Side-chain swaps in a minibinder against a PEP-utilising enzyme mobile domain

The target was a protein from Pseudonocardia broussonetiae containing a PEP-utilising enzyme mobile domain, and the sequence used may represent only one domain of it.

Target sequence: MAEVLAEGYNVFDTAKSPSGTIKYLEKPADVIGLIKSGKLKDHILLVRGGTTTFLAPALSMGAIGVITMSGSPESHLGILTREFQTPCVMTASLTTSESRYVVGETGDEHFVEIAKALDGRKVRLECTDHEVGRVVADD

The site was largely helical. It comprised a mostly nonpolar surface of P28, I32, I35, F54, A56, P57, M61, L80 and F84, together with the polar or charged K36, T51, T53, S60, H76 and E83. All structures and effects described here are predictions from a structural model, plausible but not verified by experiment.

The starting minibinder had 85 residues and could not be placed on the target with confidence.

Starting sequence: SLRDLARLSPEERERLRYEVMVDFMAAYIEIEARVERKELSRRRARRLLRRKYRRVRRIMRGGGEELRRLFERLERLVERWLAEQ

Modelled complex:
């Protein structure tokens, strides 16, 4: 049985179930570096928020999946991932943690905890449920 | 330049086009970031990006099908950004 590592809001229902190694992208240079490496499609992209505008070019280049740690399906990234039909799990929380994102209250430790748990893990996104998106271990 | 492009082999031209496209994406990301940091006004950013975009479009003409498909997706993104207030 596959272990569910994290859950969040599903942006759109899709049978696409991309698999890849999670790569945490903190800043524009991380995205540029990944694109230039030619390994973009090997990774499920992890970003902090749903307004991470620097991710948009990666979507145009064929990124296979996105996880955010904050934001909603109506955010900028939610709109873009739906437009490009890139599976996206928004505001993901670890199944092993009680910590949840709260607008205006959540501090950096929440994001650091999630990034440490997920970055580098081989996962598959499951986005068939209209409400819940799942990050499933695939290692 | 277009003149330099004509002197390259078909394979060398396609490789150069990919490099140009990646460099353009990097420039787009940096311009957007400078606007967010308020180091560059959105109006000036639009003019700069539009100029770069026109140059890149000319270079992409004649590229292979896969490159053109990727560039078309990037074009939609750029055109939206240019149209936003």
């Amino acid at each position: 049985m596959a272990e569910v590592l994290a859950e969040g809001y599903n942006v759109f229902d899709t049978a696409k179930s991309p698999s890849g190694t999670i790569k945490y992208l903190e800043k524009p240079a991380d995205v540029i570096g990944l694109i230039k490496s030619g390994k973009l499609k090997d990774h499920i992209l992890l970003v902090r928020g749903g307004t991470t505008t620097f991710l948009a070019p990666a979507l145009s280049m064929g990124a296979i999946g996105v996880i955010t740690m904050s934001g909603s399906p109506e955010s900028h990234l939610g709109i873009l991932t739906r437009e490009f039909q890139t599976p996206c799990v928004m505001t993901a929380s670890l199944t092993t943690s009680e910590s949840r994102y709260v607008v205006g209250e959540t501090g950096d430790e929440h994001f650091v905890e999630i990034a440490k748990a997920l970055d580098g893990r081989k996962v598959r996104l499951e986005c068939t449920d209209h409400e819940v998106g799942r990050v499933v271990a695939d290692d | 330049s277009l003149r330099d492009l004509a002197r390259l082999s078909p394979e060398e031209r396609e490789r150069l086009r990919y490099e140009v496209m990646v460099d353009f994406m990097a420039a787009y990301i940096e311009i957007e970031a400078r606007v967010e940091r308020k180091e560059l006004s959105r109006r000036r950013a639009r003019r700069l990006l539009r100029r770069k975009y026109r140059r890149v479009r000319r270079i992409m003409r004649g590229g292979g099908e896969e490159l053109r498909r990727l560039f078309e997706r990037l074009e939609r993104l750029v055109e939206r950004w240019l149209a936003e207030q």

Each trial applied one or more swaps to the best design so far, termed the reference, and was compared with it. Swaps always refer to binder residues.

1. With V22T introduced, the predicted affinity for the target fell. The swap put a hydroxyl in place of a methyl group in the binder's second helix. Neither design had a reliable pose, so no contact could account for the decline.

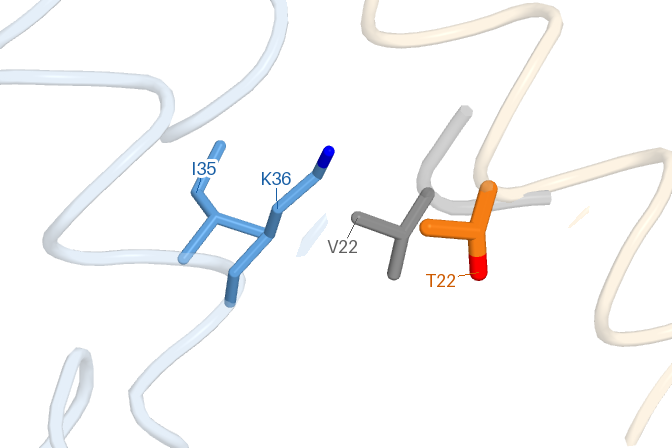
V22T near target I35 and K36, with the old side chain in gray, the new one in orange and target residues in blue. Only one of the repeated predictions is pictured each time, with dashes for its possible hydrogen bonds; the text counts only contacts that most of the models share.

2. Y28R/I29M in the binder weakened predicted binding. In the second helix, an aromatic ring gave way to a positive charge and a branched side chain to a flexible one. The binder still had no settled position, and the two effects could not be separated.

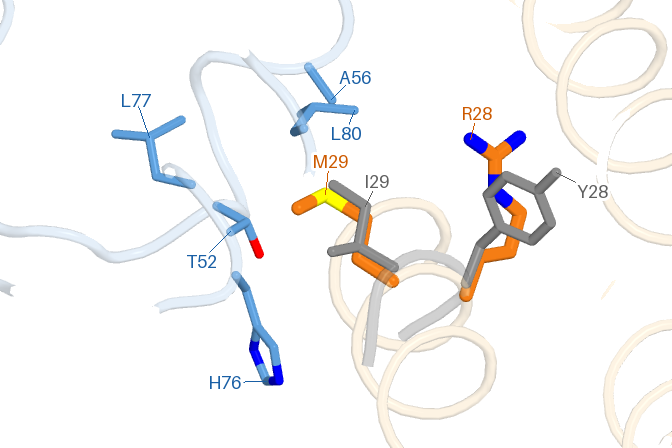
Y28R/I29M with target T52, A56, H76, L77 and L80, the old binder laid onto the new pose.

3. Between the reference and the L77K variant, the better predicted binder was the reference. Lysine brought a charge to a hydrophobic position in the fourth helix, but without a dependable pose its partners were unknown.

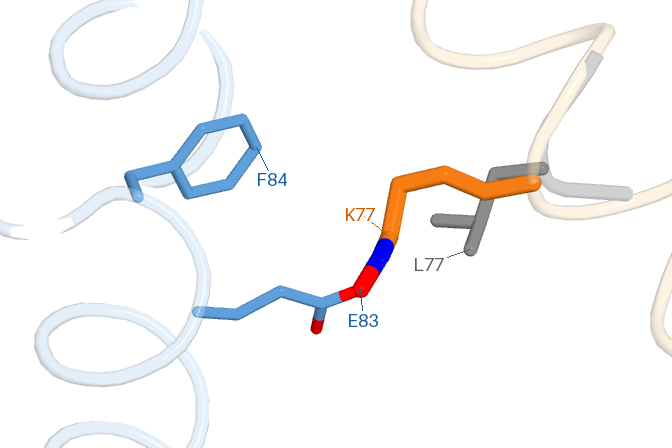
L77K with target E83 and F84, the old binder laid onto the new pose.

4. When edited by A26H/E30K, the binder was expected to bind less strongly. These swaps added bulk and reversed a charge one turn apart in the second helix. Placement remained uncertain, leaving the result unexplained.

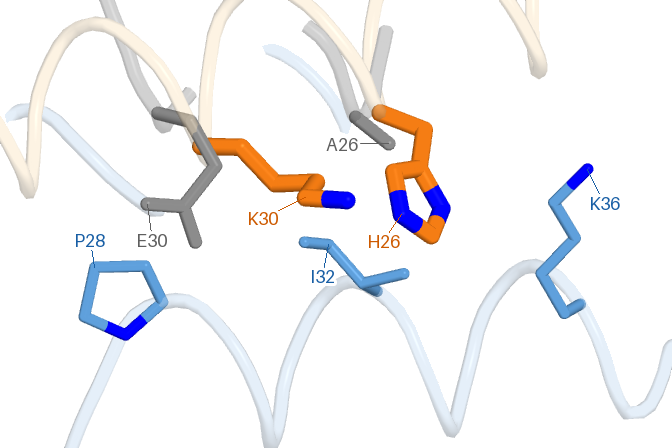
A26H/E30K near target P28, I32 and K36.

5. The computed effect of M25R on binding was negative. A long nonpolar side chain in the second helix became a charged one, and again no trustworthy interface emerged. The starting design remained the reference.

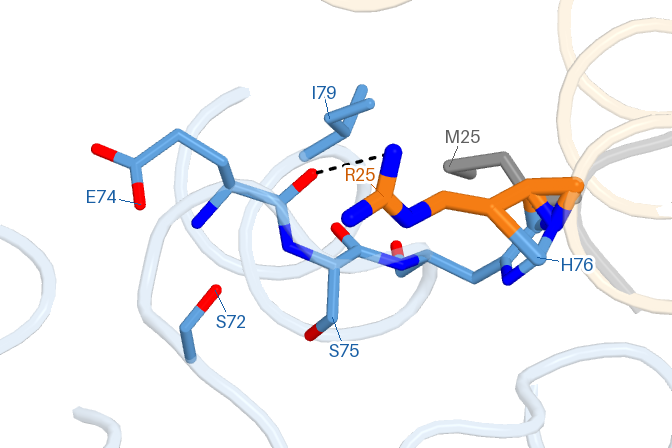
M25R with target S72, E74, S75, H76 and I79, the old binder laid onto the new pose.

6. With R73N/L74F introduced, predicted affinity rose sharply. The binder now adopted a confident pose, in which N73 of the fourth helix lay against target S60 and F84, and F74 against target P57 and S60. The aromatic ring plausibly offered a broad face to the proline, while the shorter asparagine may have let the helix seat closely. Neither swap could be credited alone, and both were carried forward.

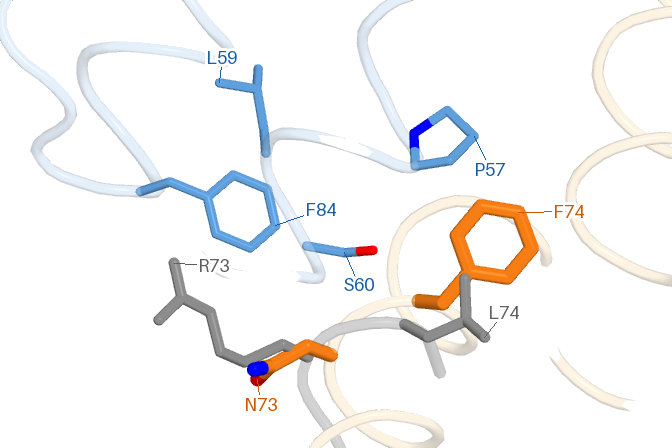
R73N/L74F beside target P57, L59, S60 and F84.

7. A26Q/L77K greatly weakened modelled binding. In the reference, binder A26 had touched target I32, and binder L77 had rested on target A56 and F84; the variant had no reliable pose. Both swaps put long polar side chains against nonpolar partners. L77K had also been unfavorable alone in trial 3, which suggested that it contributed, although it did not clear A26Q.

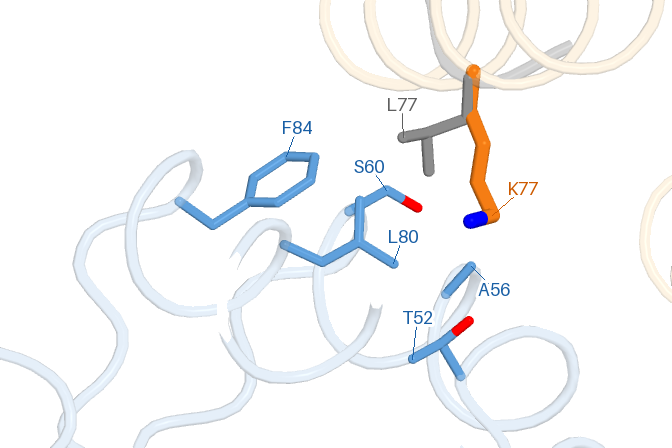
The L77K swap with target T52, A56, S60, L80 and F84, the variant laid onto the earlier design's pose.

8. Of the reference and the V22A/R76Y variant, the reference was by far the better predicted binder. Binder V22 had packed against target I35 and K36, whereas alanine reached only K36. In the fourth helix, the salt bridge from R76 to target E83 became a hydrogen bond from tyrosine. Lost nonpolar coverage, lost charge pairing or both may have been responsible, and a new salt bridge between binder E66 and target K41 did not compensate.

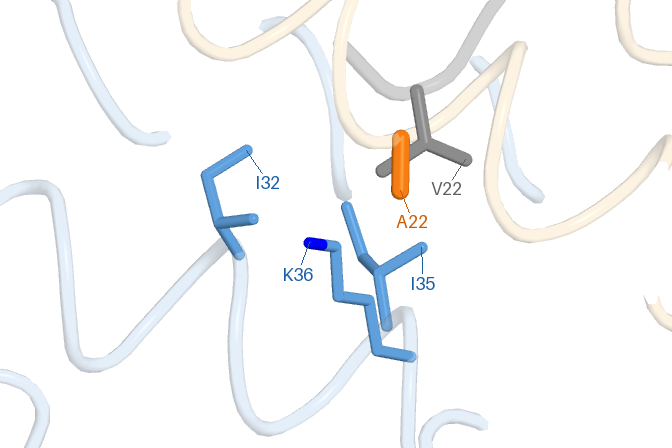
The V22A swap beside target I32, I35 and K36.

9. Edited by L70W/R80N, the binder was expected to bind much less strongly. Both positions lay in the fourth helix, where L70 had contacted target M61 and R80 had formed a second salt bridge with target E83. The variant could no longer be placed confidently. Tryptophan may have been too large, and the short, neutral asparagine could not form a salt bridge, but their shares of the loss were unresolved.

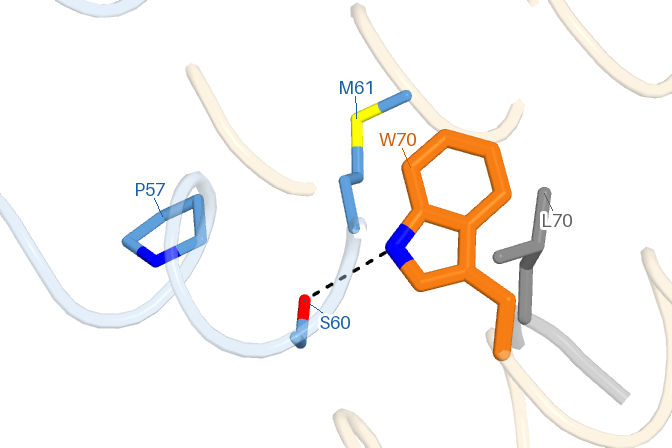
The L70W swap beside target P57, S60 and M61.

10. The predicted effect of V20Q/I29V on binding was positive. Position 20 of the second helix made no persistent target contact as either residue, and V29 met the same target residues as I29 had: P28, I32, F54 and P57. The contacts therefore did not explain the gain, although they showed that a smaller branched side chain could serve this patch. The variant became the reference.

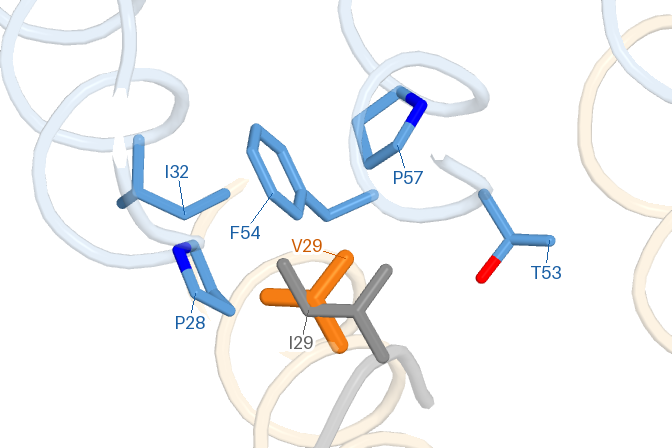
The I29V swap among target P28, I32, T53, F54 and P57.

11. With M25D introduced, computed affinity fell steeply. Binder M25 had lain across target P57 and M61, and with aspartate the pose became unreliable. A short carboxylate is costly to strip of water, and these nonpolar partners probably offered nothing in return.

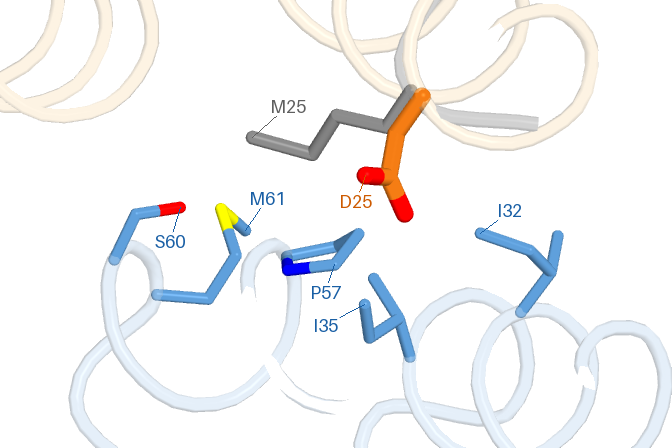
M25D with target I32, I35, P57, S60 and M61, the variant laid onto the earlier design's pose.

12. N73R/F74L, which restored two starting residues, substantially weakened predicted binding. Binder R73 kept the packing on target S60 and F84 and added hydrogen bonds to the backbone of target L59 and S60. L74, however, lost target P57 and only grazed S60, while binder V22 lost target I35. The pattern suggested that close nonpolar packing mattered more than the added hydrogen bonds, though the two swaps were again inseparable.

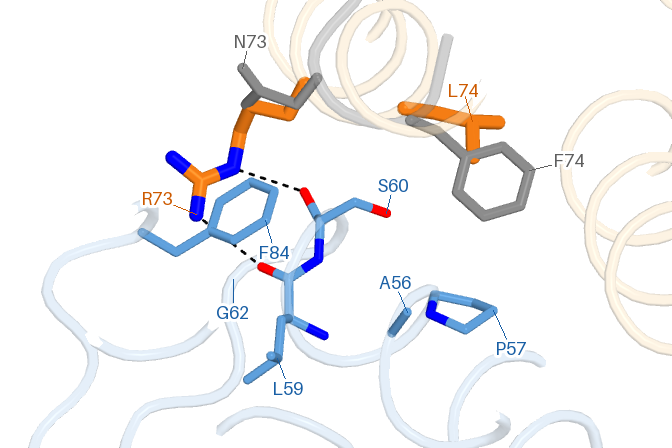
N73R/F74L with target A56, P57, L59, S60, G62 and F84.

13. Between the reference and the E32R/N73D variant, the predictions strongly favored the reference. Binder E32, in the second helix, had hydrogen-bonded to target T53, and N73 had packed on target S60 and F84; the variant had no dependable placement. Arginine could not accept a hydrogen bond as glutamate could, and aspartate put a negative charge beside an aromatic ring. Either might have disrupted the interface.

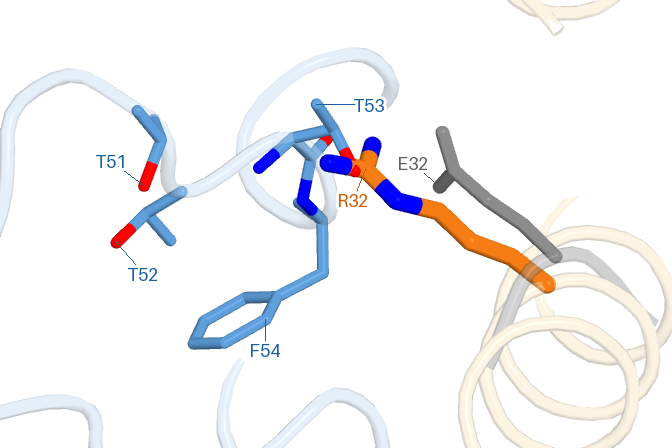
The E32R swap with target T51, T52, T53 and F54, the variant laid onto the earlier design's pose.

14. When edited by M25A, the binder was predicted to bind far less strongly. Methionine had covered target P57 and M61, but alanine only brushed I35 and P57. Elsewhere, binder Y28 reached target P57, F74 reached target M61, and N73 hydrogen-bonded to the target S60 backbone, while binder D23 lost a salt bridge to target K36 and L77 lost target F84. Taken with the arginine and aspartate results, this implied that position 25 needed both length and nonpolar character.

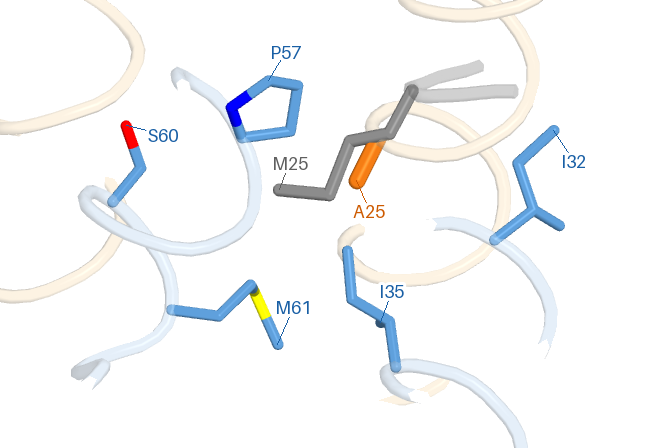
M25A with target I32, I35, P57, S60 and M61.

15. The modelled effect of V29Y/L77P on binding was strongly negative. Binder V29 had sat among target P28, I32, F54 and P57, and L77 against target A56 and F84, but no confident pose survived the swaps. Tyrosine may have overfilled its patch, and proline, lacking a backbone amide hydrogen, may have distorted the fourth helix.

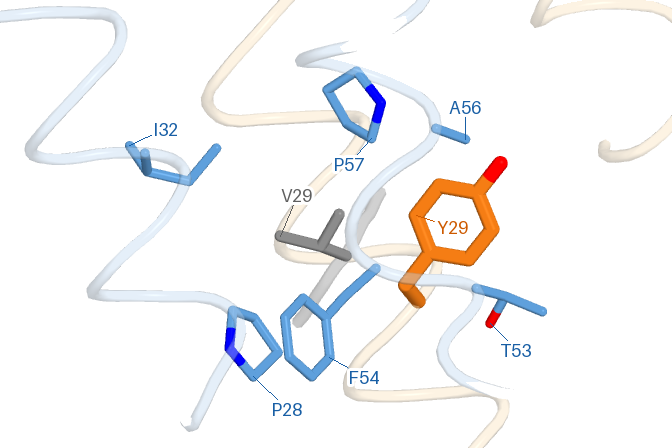
The V29Y swap among target P28, I32, T53, F54, A56 and P57.

16. With L77V introduced, predicted affinity rose. Valine retained leucine's contacts with target A56 and F84, and binder N73 gained a hydrogen bond to the target S60 backbone. That bond had also appeared in the unfavorable M25A variant, so it was no guarantee of improvement. A compact side chain, free of lysine's charge and proline's backbone constraint, may have let the helix settle more snugly. The swap was retained.

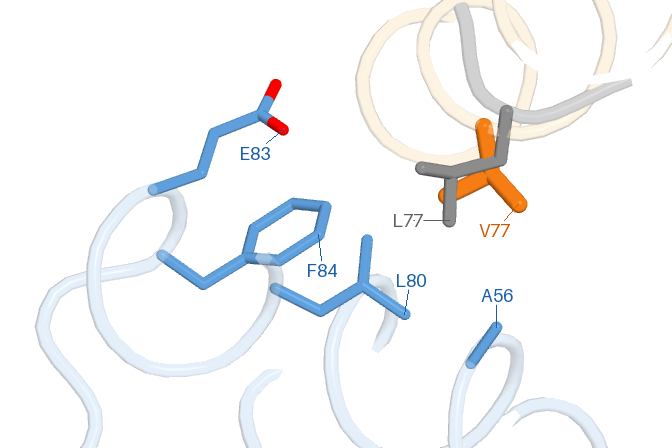
L77V beside target A56, L80, E83 and F84.

The best design overall was that of trial 16, carrying V20Q/I29V/R73N/L74F/L77V. It had a confidently modelled interface and was predicted to bind far better than the starting design.

Final sequence: SLRDLARLSPEERERLRYEQMVDFMAAYVEIEARVERKELSRRRARRLLRRKYRRVRRIMRGGGEELRRLFENFERVVERWLAEQ

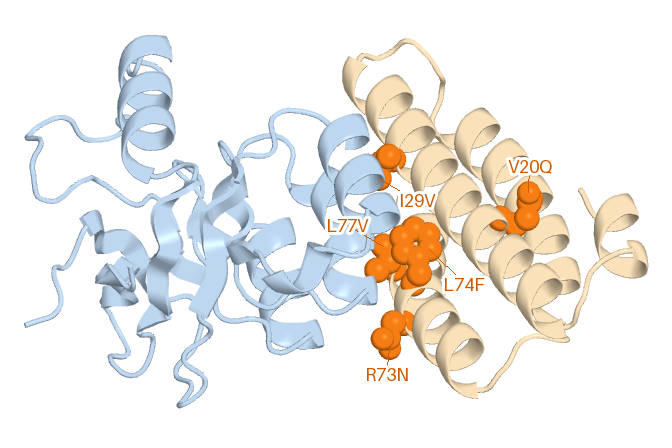
The whole final complex, with the target in pale blue, the binder in pale orange and side chains that differ from the start as orange spheres.

Overall, the predictions favored a binder that covered the target's nonpolar surface with closely fitting side chains from two helices. In the second helix, this meant a long, uncharged methionine at 25 against target P57 and M61, valine at 22 against I35 and K36, alanine at 26 against I32, and valine at 29 against P28, F54 and P57. In the fourth, it meant phenylalanine at 74 over target P57 and S60, paired with a small, neutral asparagine at 73, and a compact valine at 77 against A56 and F84. Binder Y18, M21 and L70 together packed on target M61.

The favored design also supplied polar partners: binder R76 and R80 for target E83, E32 for target T53, and Y18 and N73 for the backbone of target I35 and S60, respectively. The predictions disfavored charge at binder position 25 or 77 and truncation of M25. Less certainly, because the swaps came in pairs, they disfavored large residues at 26, 29 or 70, alanine at 22, charge at 73, leucine at 74, proline at 77, charge reversal at 32, and removal of either arginine facing target E83.